The target was a 2Fe-2S ferredoxin-type domain-containing protein from Shewanella. The site addressed by the starting antibody Fv consisted mainly of loops, including a cysteine-rich segment and an adjacent hydrophobic patch.

Target sequence: MLSMFSAKAVSLTINDTLVVEQASVKQTVLASALAADIVFPHYCQVGSCGACRCQLVSGEVKQLTDSAYVLSAKAIAQGMILACQSVPKSAINIKVNLRQRQLADEPQE

Starting heavy and light chains: VH: QVQLVQSGAEVKKPGASVKVSCKAFGYTDTISYMHWVRQAPGQGLEWVGWISLEDDATRYAQKFQGRVTMTRDTSISTAYMELSRLRSDDTAVYYCARIEFYAGRPSMSWGQGTMVTVSS VL: DIQMTQSPSSVSASVGDRVTIACQASQYISNLLNWYQQRPGKAPQLLIYAASSLSSGVPSRFSGSGSGTDFTLTINSLQPEDFATYYCQQSYSPFYTFGGGTKLEIK

Backbone model:
Amino acid sequence: MLSMFSAKAVSLTINDTLVVEQASVKQTVLASALAADIVFPHYCQVGSCGACRCQLVSGEVKQLTDSAYVLSAKAIAQGMILACQSVPKSAINIKVNLRQRQLADEPQE
Amino acid sequence: QVQLVQSGAEVKKPGASVKVSCKAFGYTDTISYMHWVRQAPGQGLEWVGWISLEDDATRYAQKFQGRVTMTRDTSISTAYMELSRLRSDDTAVYYCARIEFYAGRPSMSWGQGTMVTVSS
Amino acid sequence: DIQMTQSPSSVSASVGDRVTIACQASQYISNLLNWYQQRPGKAPQLLIYAASSLSSGVPSRFSGSGSGTDFTLTINSLQPEDFATYYCQQSYSPFYTFGGGTKLEIK
């Protein structure tokens, strides 16, 4: 019985150190990172703002929208993707600037 | 936190160009955008465009396509908006606004505005 | 382009009043709607993002609601500093657009 007919999960590695062992092939990279409590940069989640940009180091993704609307051609050629619009097709390794340590002063009202 | 200081007021004749600068102070940043928004005297806000401070990708409002160029110089933390072939209806205050995102929360800073007057 | 229509264009109110400002998008924009406050002679300031989330430092008398195409900004118990112009703005499209503004004046 081939398991390719059910929802499969793959390994998502972020910045060589953060591993989501069971990232769904039916969810975006962003959704899997957030479900694993990773503080991942995002805002629009519809591919209009570019906040979720990250570099695909290895593996393959399916892109849900045309990232050229928010990413430069040079960035795309260098492997930049939008995590909110990319679904893993294999185990993937990404690099993302998790600048939250410098920008993560928690606003408290 | 982040402070944006814009270049001074400009008076231009129709057909000329203007280049407004916006210098950022007090931060190191990686995923953010500089927006340019204008406001004609007594009128509402009008989005001109944005530049990604990560990869220099730009998006311009349709009415400005072909007349506006947004650039930046990373070495001096400065973004620029250049508007060419000026007309009298380009008279406005031009604002830069920097937006950053943390865990779905935007953080936004505005420059003080630059008055650009286009008159014969 | 996604057109943003604000109503009313102006409203007169007294300190302590409750004021509601409407914003309608020409198409679906999810909850990707911001509200800005602009006091006379000042740059705009972000008031509300994602339709209902208060920006840092914004008093709780401000609230936003809506999703899809119809959005509302509500100010409970107006204070003297709230007399300003308010703008909605969509970020659903990479081509951002503002509403025409609503001027809130003291009665």

All structures were computed, and each effect reflects a model's rating of the interface rather than a measurement. Numbering is sequential along each chain, and binder residues are labelled heavy or light. Each design was compared with the parent sequence, the best found up to that point.

The first design changed light Y to W at position 49, in the framework, and light S to Q at position 93, in CDR-L3. The original residues only grazed target Y43 and S48, respectively. Predicted binding was essentially unchanged, and the parent sequence was kept. The larger replacements made equally marginal contact, which probably explains the lack of effect.

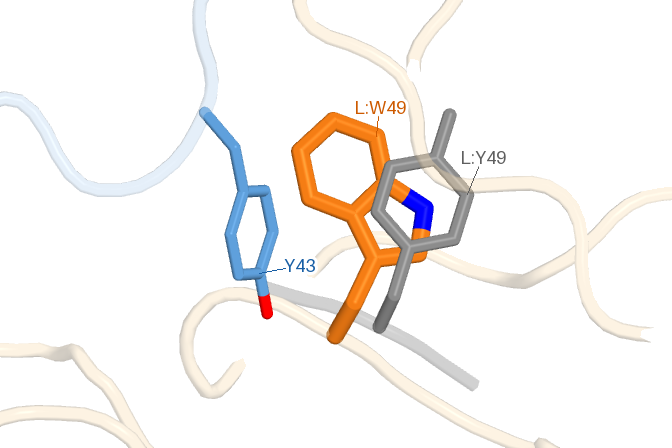
Light Y to W at position 49 beside target Y43, with the old side chain gray, the new one orange and the target blue. Dashes in these pictures mark polar contacts in a single prediction; some don't hold up in repeat predictions, and the text doesn't count them.

The second design changed heavy Y to Q at position 33, in CDR-H1, and heavy Y to G at position 102, in CDR-H3. Heavy Y33 had rested on target C49 and G50 and hydrogen-bonded to their backbone, while heavy Y102 lay against target Q100 and A104. The pair was predicted to improve binding greatly and entered the parent sequence. Heavy Q33 kept the bond to target C49, heavy G102 made a main-chain hydrogen bond with target H42, and heavy K23 and F25 reached the target's C-terminal tail. Removing bulky rings may have let the loops settle closer, although this comparison could not separate the two changes.

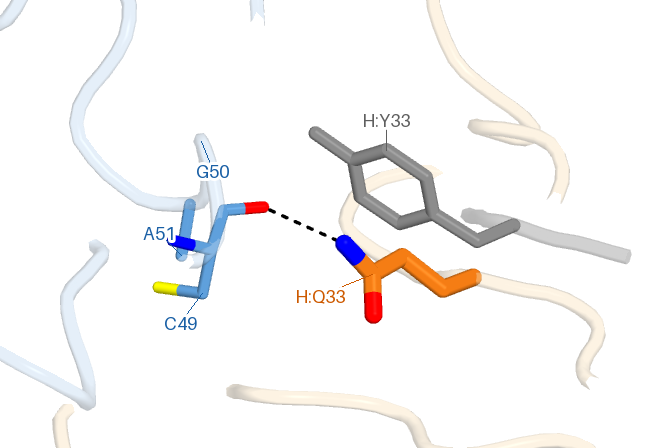
Heavy Y to Q at position 33, with target C49, G50 and A51.

The third design changed light P to V at position 94, where the CDR-L3 proline touched target S48, Y69 and V70. The calculation was indifferent, and proline was retained. Valine reached target S48 and Y69 but not V70, suggesting that this contact was dispensable.

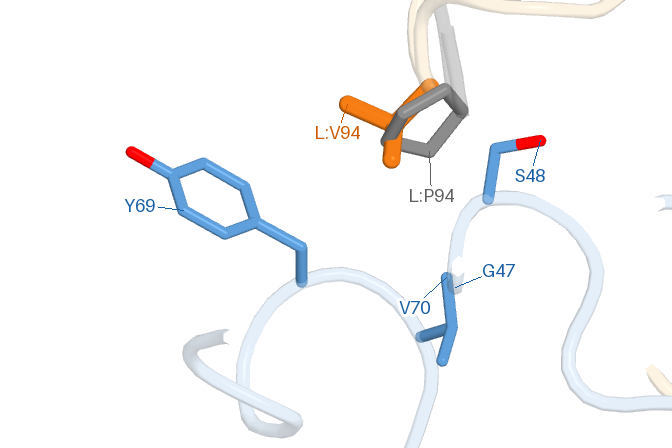
Light P to V at position 94, with target S48, Y69 and V70.

Next came heavy T to S at position 28, in CDR-H1, where threonine hydrogen-bonded to the backbone of target Q102. This change was expected to enhance affinity and was carried forward. Serine bonded instead to target R101 and lay against L103, while heavy V2, A24 and F25 gained contacts with target L103 or A104. Losing the methyl group apparently let the tail pair with the heavy chain in a different register, outweighing a lost salt bridge between heavy K23 and target D105.

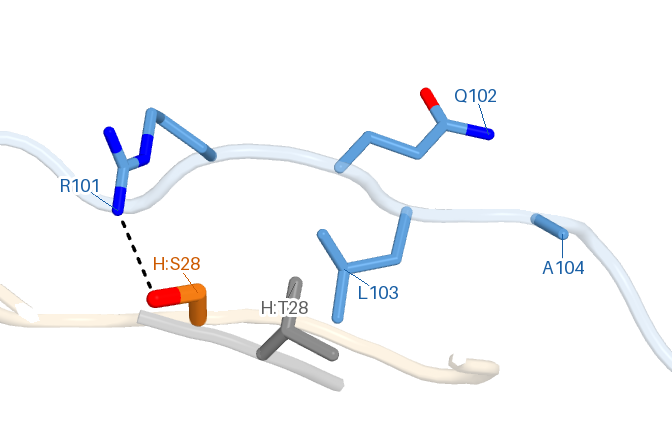
Heavy T to S at position 28, with target R101 through A104.

The fifth design changed light L to F at position 32, in CDR-L1, where leucine sat against target Y43, C44 and V46. It was strongly disfavored by the calculation and discarded. Phenylalanine still met target C44 and V46 but no longer Y43, so the rigid ring may have fitted this loop less well.

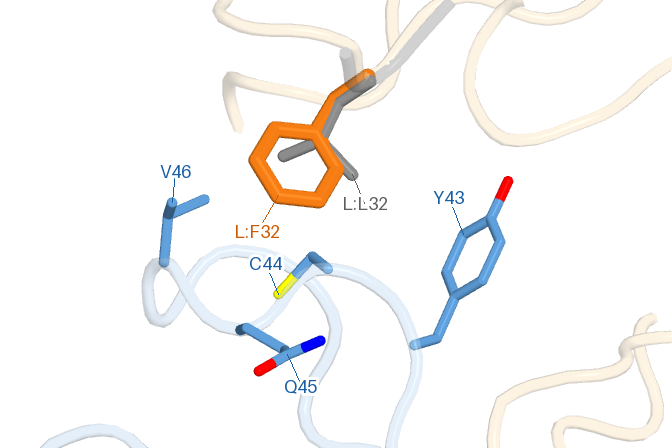
Light L to F at position 32, with target Y43 through V46.

The sixth design combined heavy S to G at position 28 with heavy R to Y at position 59, in CDR-H2. The serine had engaged target R101 and L103, and the arginine had lain on target Y69 while bonding to the backbone of A68 and Y69. Together the changes were expected to reduce affinity sharply, and neither was kept. Glycine retained only the main-chain bond to target R101, and tyrosine shifted to target Y69 and V70 as heavy W50 lost its contact with V70. Either disturbance could have been responsible.

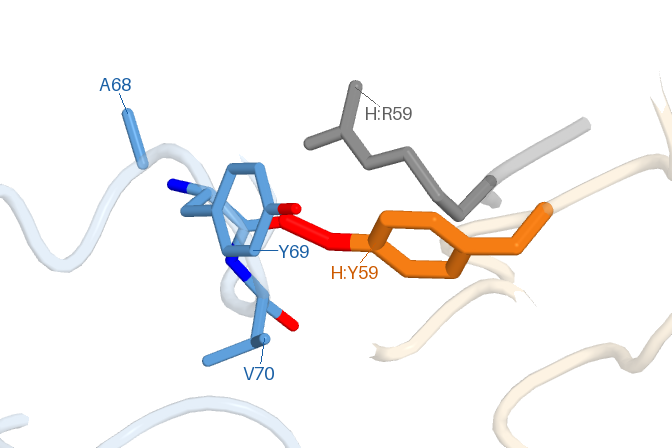
Heavy R to Y at position 59, with target A68, Y69 and V70.

The seventh design paired heavy M to A at position 108, a CDR-H3 site without stable target contact, with light P to V at position 94, which touched target S48, Y69 and V70. Predicted affinity hardly moved, so the parent sequence stood. Valine now reached only target S48, and light F95 left Y69, again suggesting that this part of CDR-L3 contributed little.

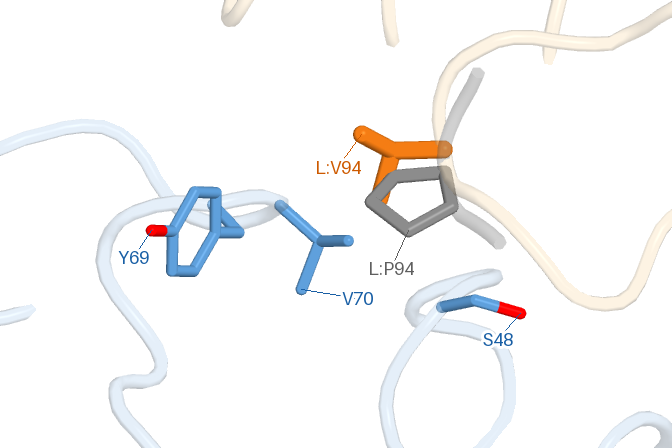
Light P to V at position 94, shown beside target S48, Y69 and V70.

The eighth design changed light F to I at position 95 and light Y to T at position 96, both in CDR-L3. The phenylalanine had leaned on target Y69, while the tyrosine only brushed S48 and C49. The calculation favored the pair, and both joined the parent sequence. Neither new residue contacted the target persistently, so direct contacts did not explain the gain.

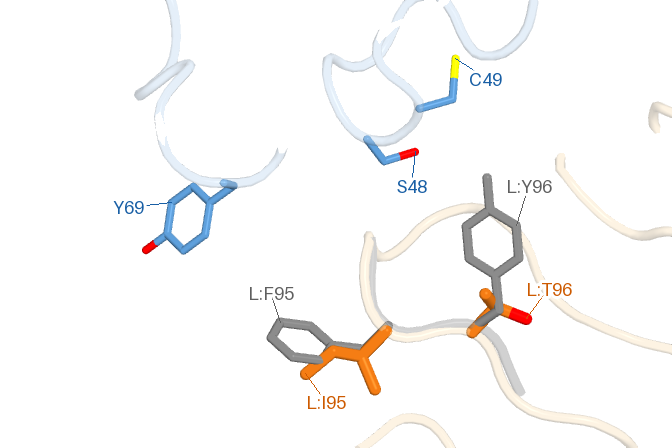
Light F to I at position 95 and Y to T at position 96, with target S48, C49 and Y69.

In the ninth design, heavy G to Y at position 26, in CDR-H1, accompanied heavy E to I at position 54, in CDR-H2. The glycine had made main-chain bonds with target L103 and A104, and the glutamate had touched R53 and formed a salt bridge with R101. The combination was predicted to impair binding and was dropped. Tyrosine made no lasting contact, nearby framework contacts with the tail disappeared, and isoleucine kept only the contact with target R53. Both changes plausibly loosened the hold on the tail.

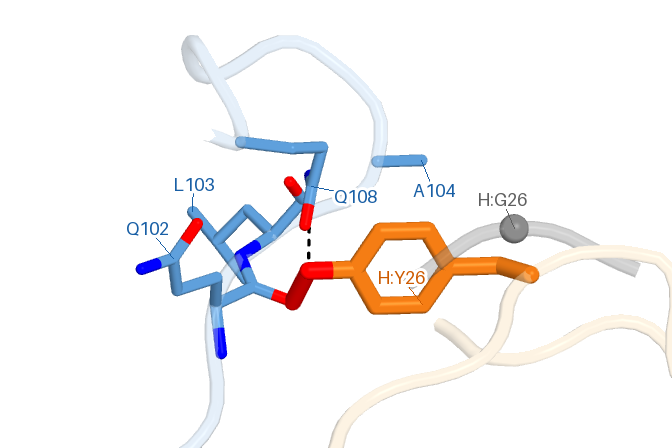
Heavy G to Y at position 26, with the old binder laid onto the new pose near target Q102, L103 and A104.

The tenth design joined heavy R to Y at position 59 with light Y to W at position 49. The arginine had bonded to the backbone of target A68 and Y69, while light Y49 skimmed Y43. These changes were expected to hurt considerably and were not adopted. The tryptophan settled against target Y43, and heavy Y59 again bonded to Y69 and V70. Because the tryptophan had been tolerated earlier, loss of the arginine and its reach to target A68 was the likelier cause.

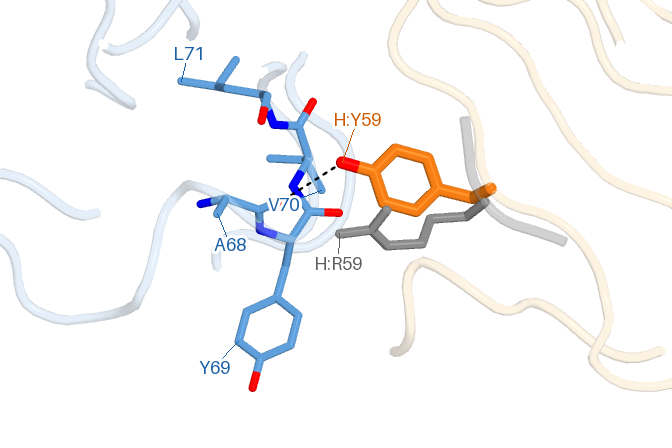
Heavy R to Y at position 59, with target A68 through L71.

The eleventh design changed heavy Y to Q at position 27, in CDR-H1, and light L to Y at position 32. The former residue had rested on target Q102, and the latter on C44 and V46. A large loss of affinity was predicted, leaving the parent sequence in place. Glutamine hydrogen-bonded to target Q102 and the new tyrosine to the backbone of C44, but heavy S32 lost its bond to R101. Given the phenylalanine result, an aromatic ring at light position 32 was a reasonable suspect.

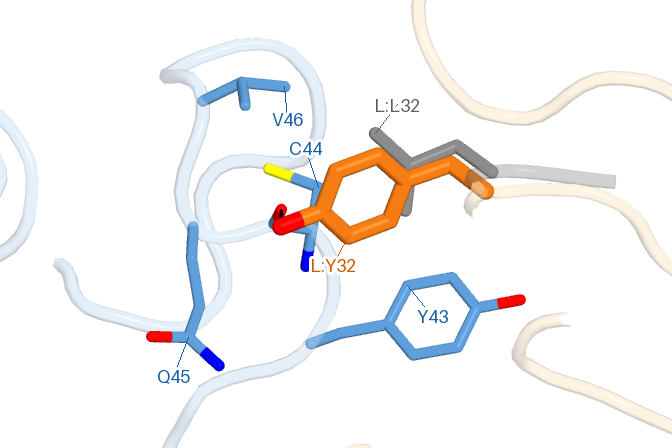
Light L to Y at position 32, with target Y43 through V46.

The twelfth design changed heavy D to S at position 55, in CDR-H2, and heavy F to P at position 101, in CDR-H3. The aspartate had formed a salt bridge with target R53 and hydrogen bonds with S72, while the phenylalanine lay among Y43, C49 and A51. The calculation heavily disfavored this design, which was set aside. The model could not place the antibody reliably, so no new contacts could be assigned. Loss of the charged anchor, the hydrophobic one or both may have been responsible.

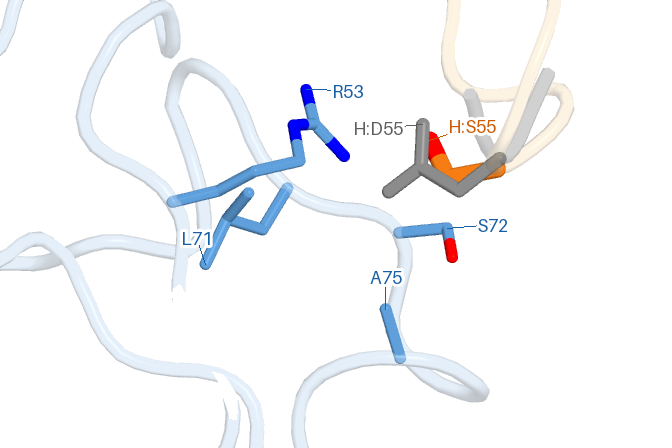
Heavy D to S at position 55, with the variant laid onto the earlier design's pose near target R53, S72 and A75.

Heavy S to T at position 28 followed, replacing the serine that engaged target R101 and L103. This was expected to reduce affinity, and serine stayed. Threonine paired with target Q102 again, and the salt bridge from heavy K23 to D105 returned as contacts with L103 and A104 vanished. This supported the idea that a single methyl group could set the tail's modelled register.

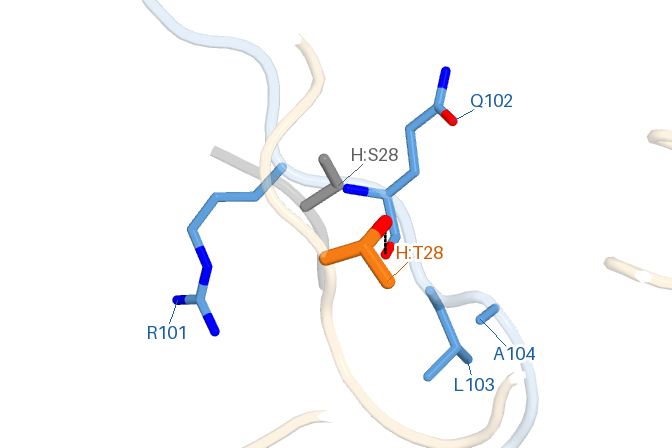
Heavy S to T at position 28, with target R101 through A104.

The fourteenth design changed heavy P to L at position 106, in CDR-H3, where proline rested on target Y43. It was expected neither to help nor to hurt and was not retained. Leucine covered the same ring, which exchanged a hydrogen bond with light N34 for one with the backbone of light A50. Either nonpolar side chain seemed adequate.

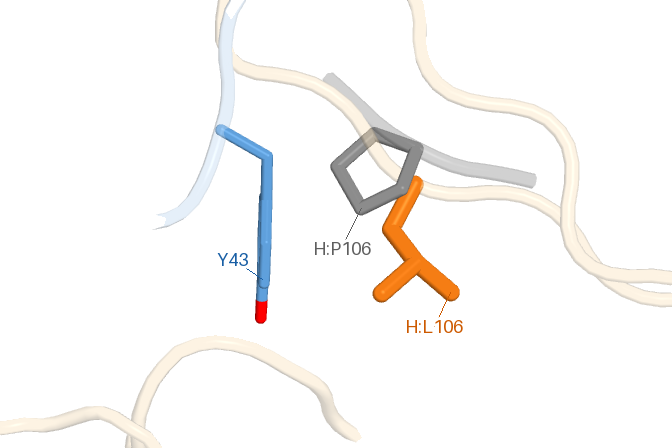
Heavy P to L at position 106, with target Y43.

The fifteenth design changed light L to D at position 32 and light S to I at position 91, in CDR-L3. The leucine had touched target C44 and V46, and the serine's backbone had bonded to S48. Binding was predicted to be impaired, so both changes were rejected. Isoleucine kept that bond and added contact with target Y43 and C44, but light Y92 lost its own bond to S48. Aspartate remained against target C44 and V46, where a charge was probably poorly accommodated, although its effect was not isolated.

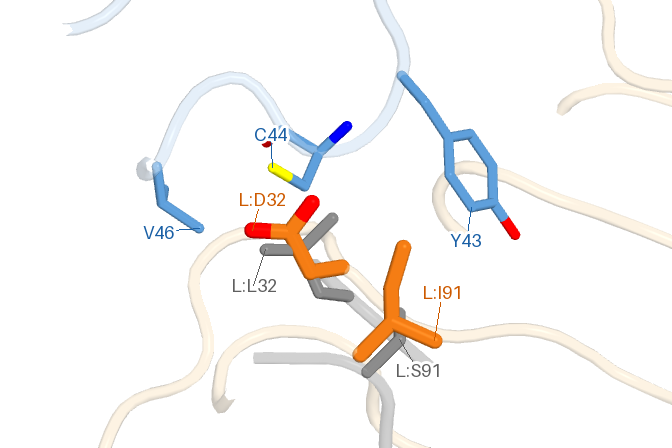
Light L to D at position 32 and S to I at position 91, with target Y43, C44 and V46.

The sixteenth design changed heavy Q to Y at position 33, where glutamine bonded to the backbone of target C49. This was predicted to impair binding severely, and glutamine was kept. Tyrosine preserved the bond and pressed on target C49 and G50, but heavy A24, G26 and T30 lost backbone bonds to the tail. The ring may have displaced CDR-H1, which suggests that glutamine had contributed to the second design's gain.

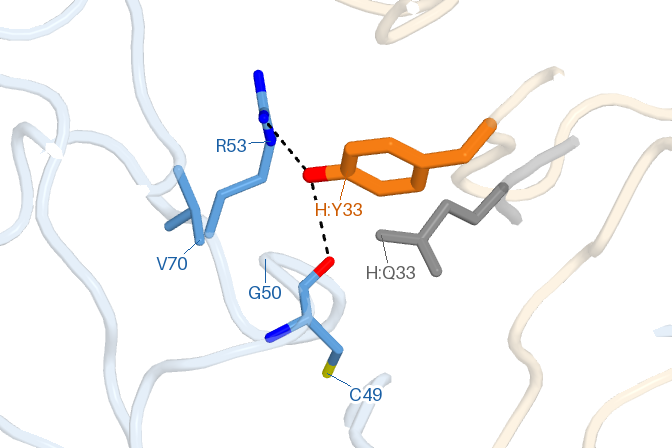
Heavy Q to Y at position 33, with target C49, G50, R53 and V70.

The eighth design was therefore the best overall, with a confidently modelled interface and far better predicted binding than the start. It carried heavy S28, Q33 and G102 together with light I95 and T96.

Final heavy and light chains: VH: QVQLVQSGAEVKKPGASVKVSCKAFGYSDTISQMHWVRQAPGQGLEWVGWISLEDDATRYAQKFQGRVTMTRDTSISTAYMELSRLRSDDTAVYYCARIEFGAGRPSMSWGQGTMVTVSS VL: DIQMTQSPSSVSASVGDRVTIACQASQYISNLLNWYQQRPGKAPQLLIYAASSLSSGVPSRFSGSGSGTDFTLTINSLQPEDFATYYCQQSYSPITTFGGGTKLEIK

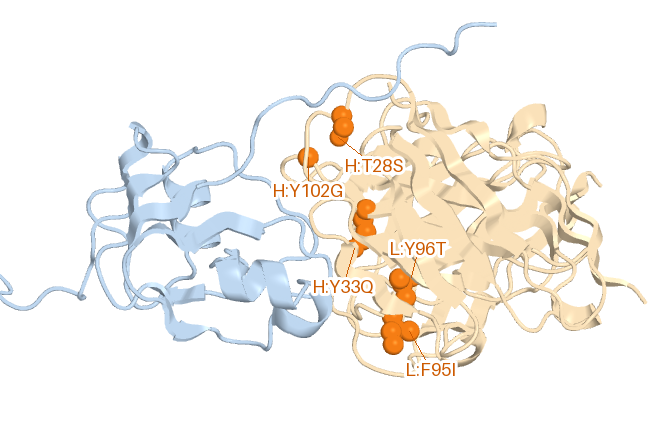
The final complex, with the target pale blue, the binder pale orange and side chains that differ from the start as orange spheres.

Overall, the predictions favored a binder that held the cysteine-rich loop while pairing its own backbone with the target's tail. On the heavy chain, this meant serine rather than threonine at position 28 and glutamine rather than tyrosine at position 33, both supported by single changes. Paired changes suggested, less certainly, keeping glycines at heavy positions 26 and 102 for main-chain bonds, acidic residues at 54 and 55 opposite target R101 and R53, arginine at 59 for the backbone of target A68 and Y69, and phenylalanine at 101 against target Y43.

On the light chain, the predictions favored leucine at position 32 against target C44 and V46, and the smaller, nonaromatic pair at positions 95 and 96. Light positions 49, 93 and 94 and heavy positions 106 and 108 tolerated the replacements tried without benefit. The calculations argued against aromatic rings at heavy 33 and light 32, and probably against a ring at heavy 59, a negative charge at light 32 and any change that cost the backbone bonds to the tail at heavy G26.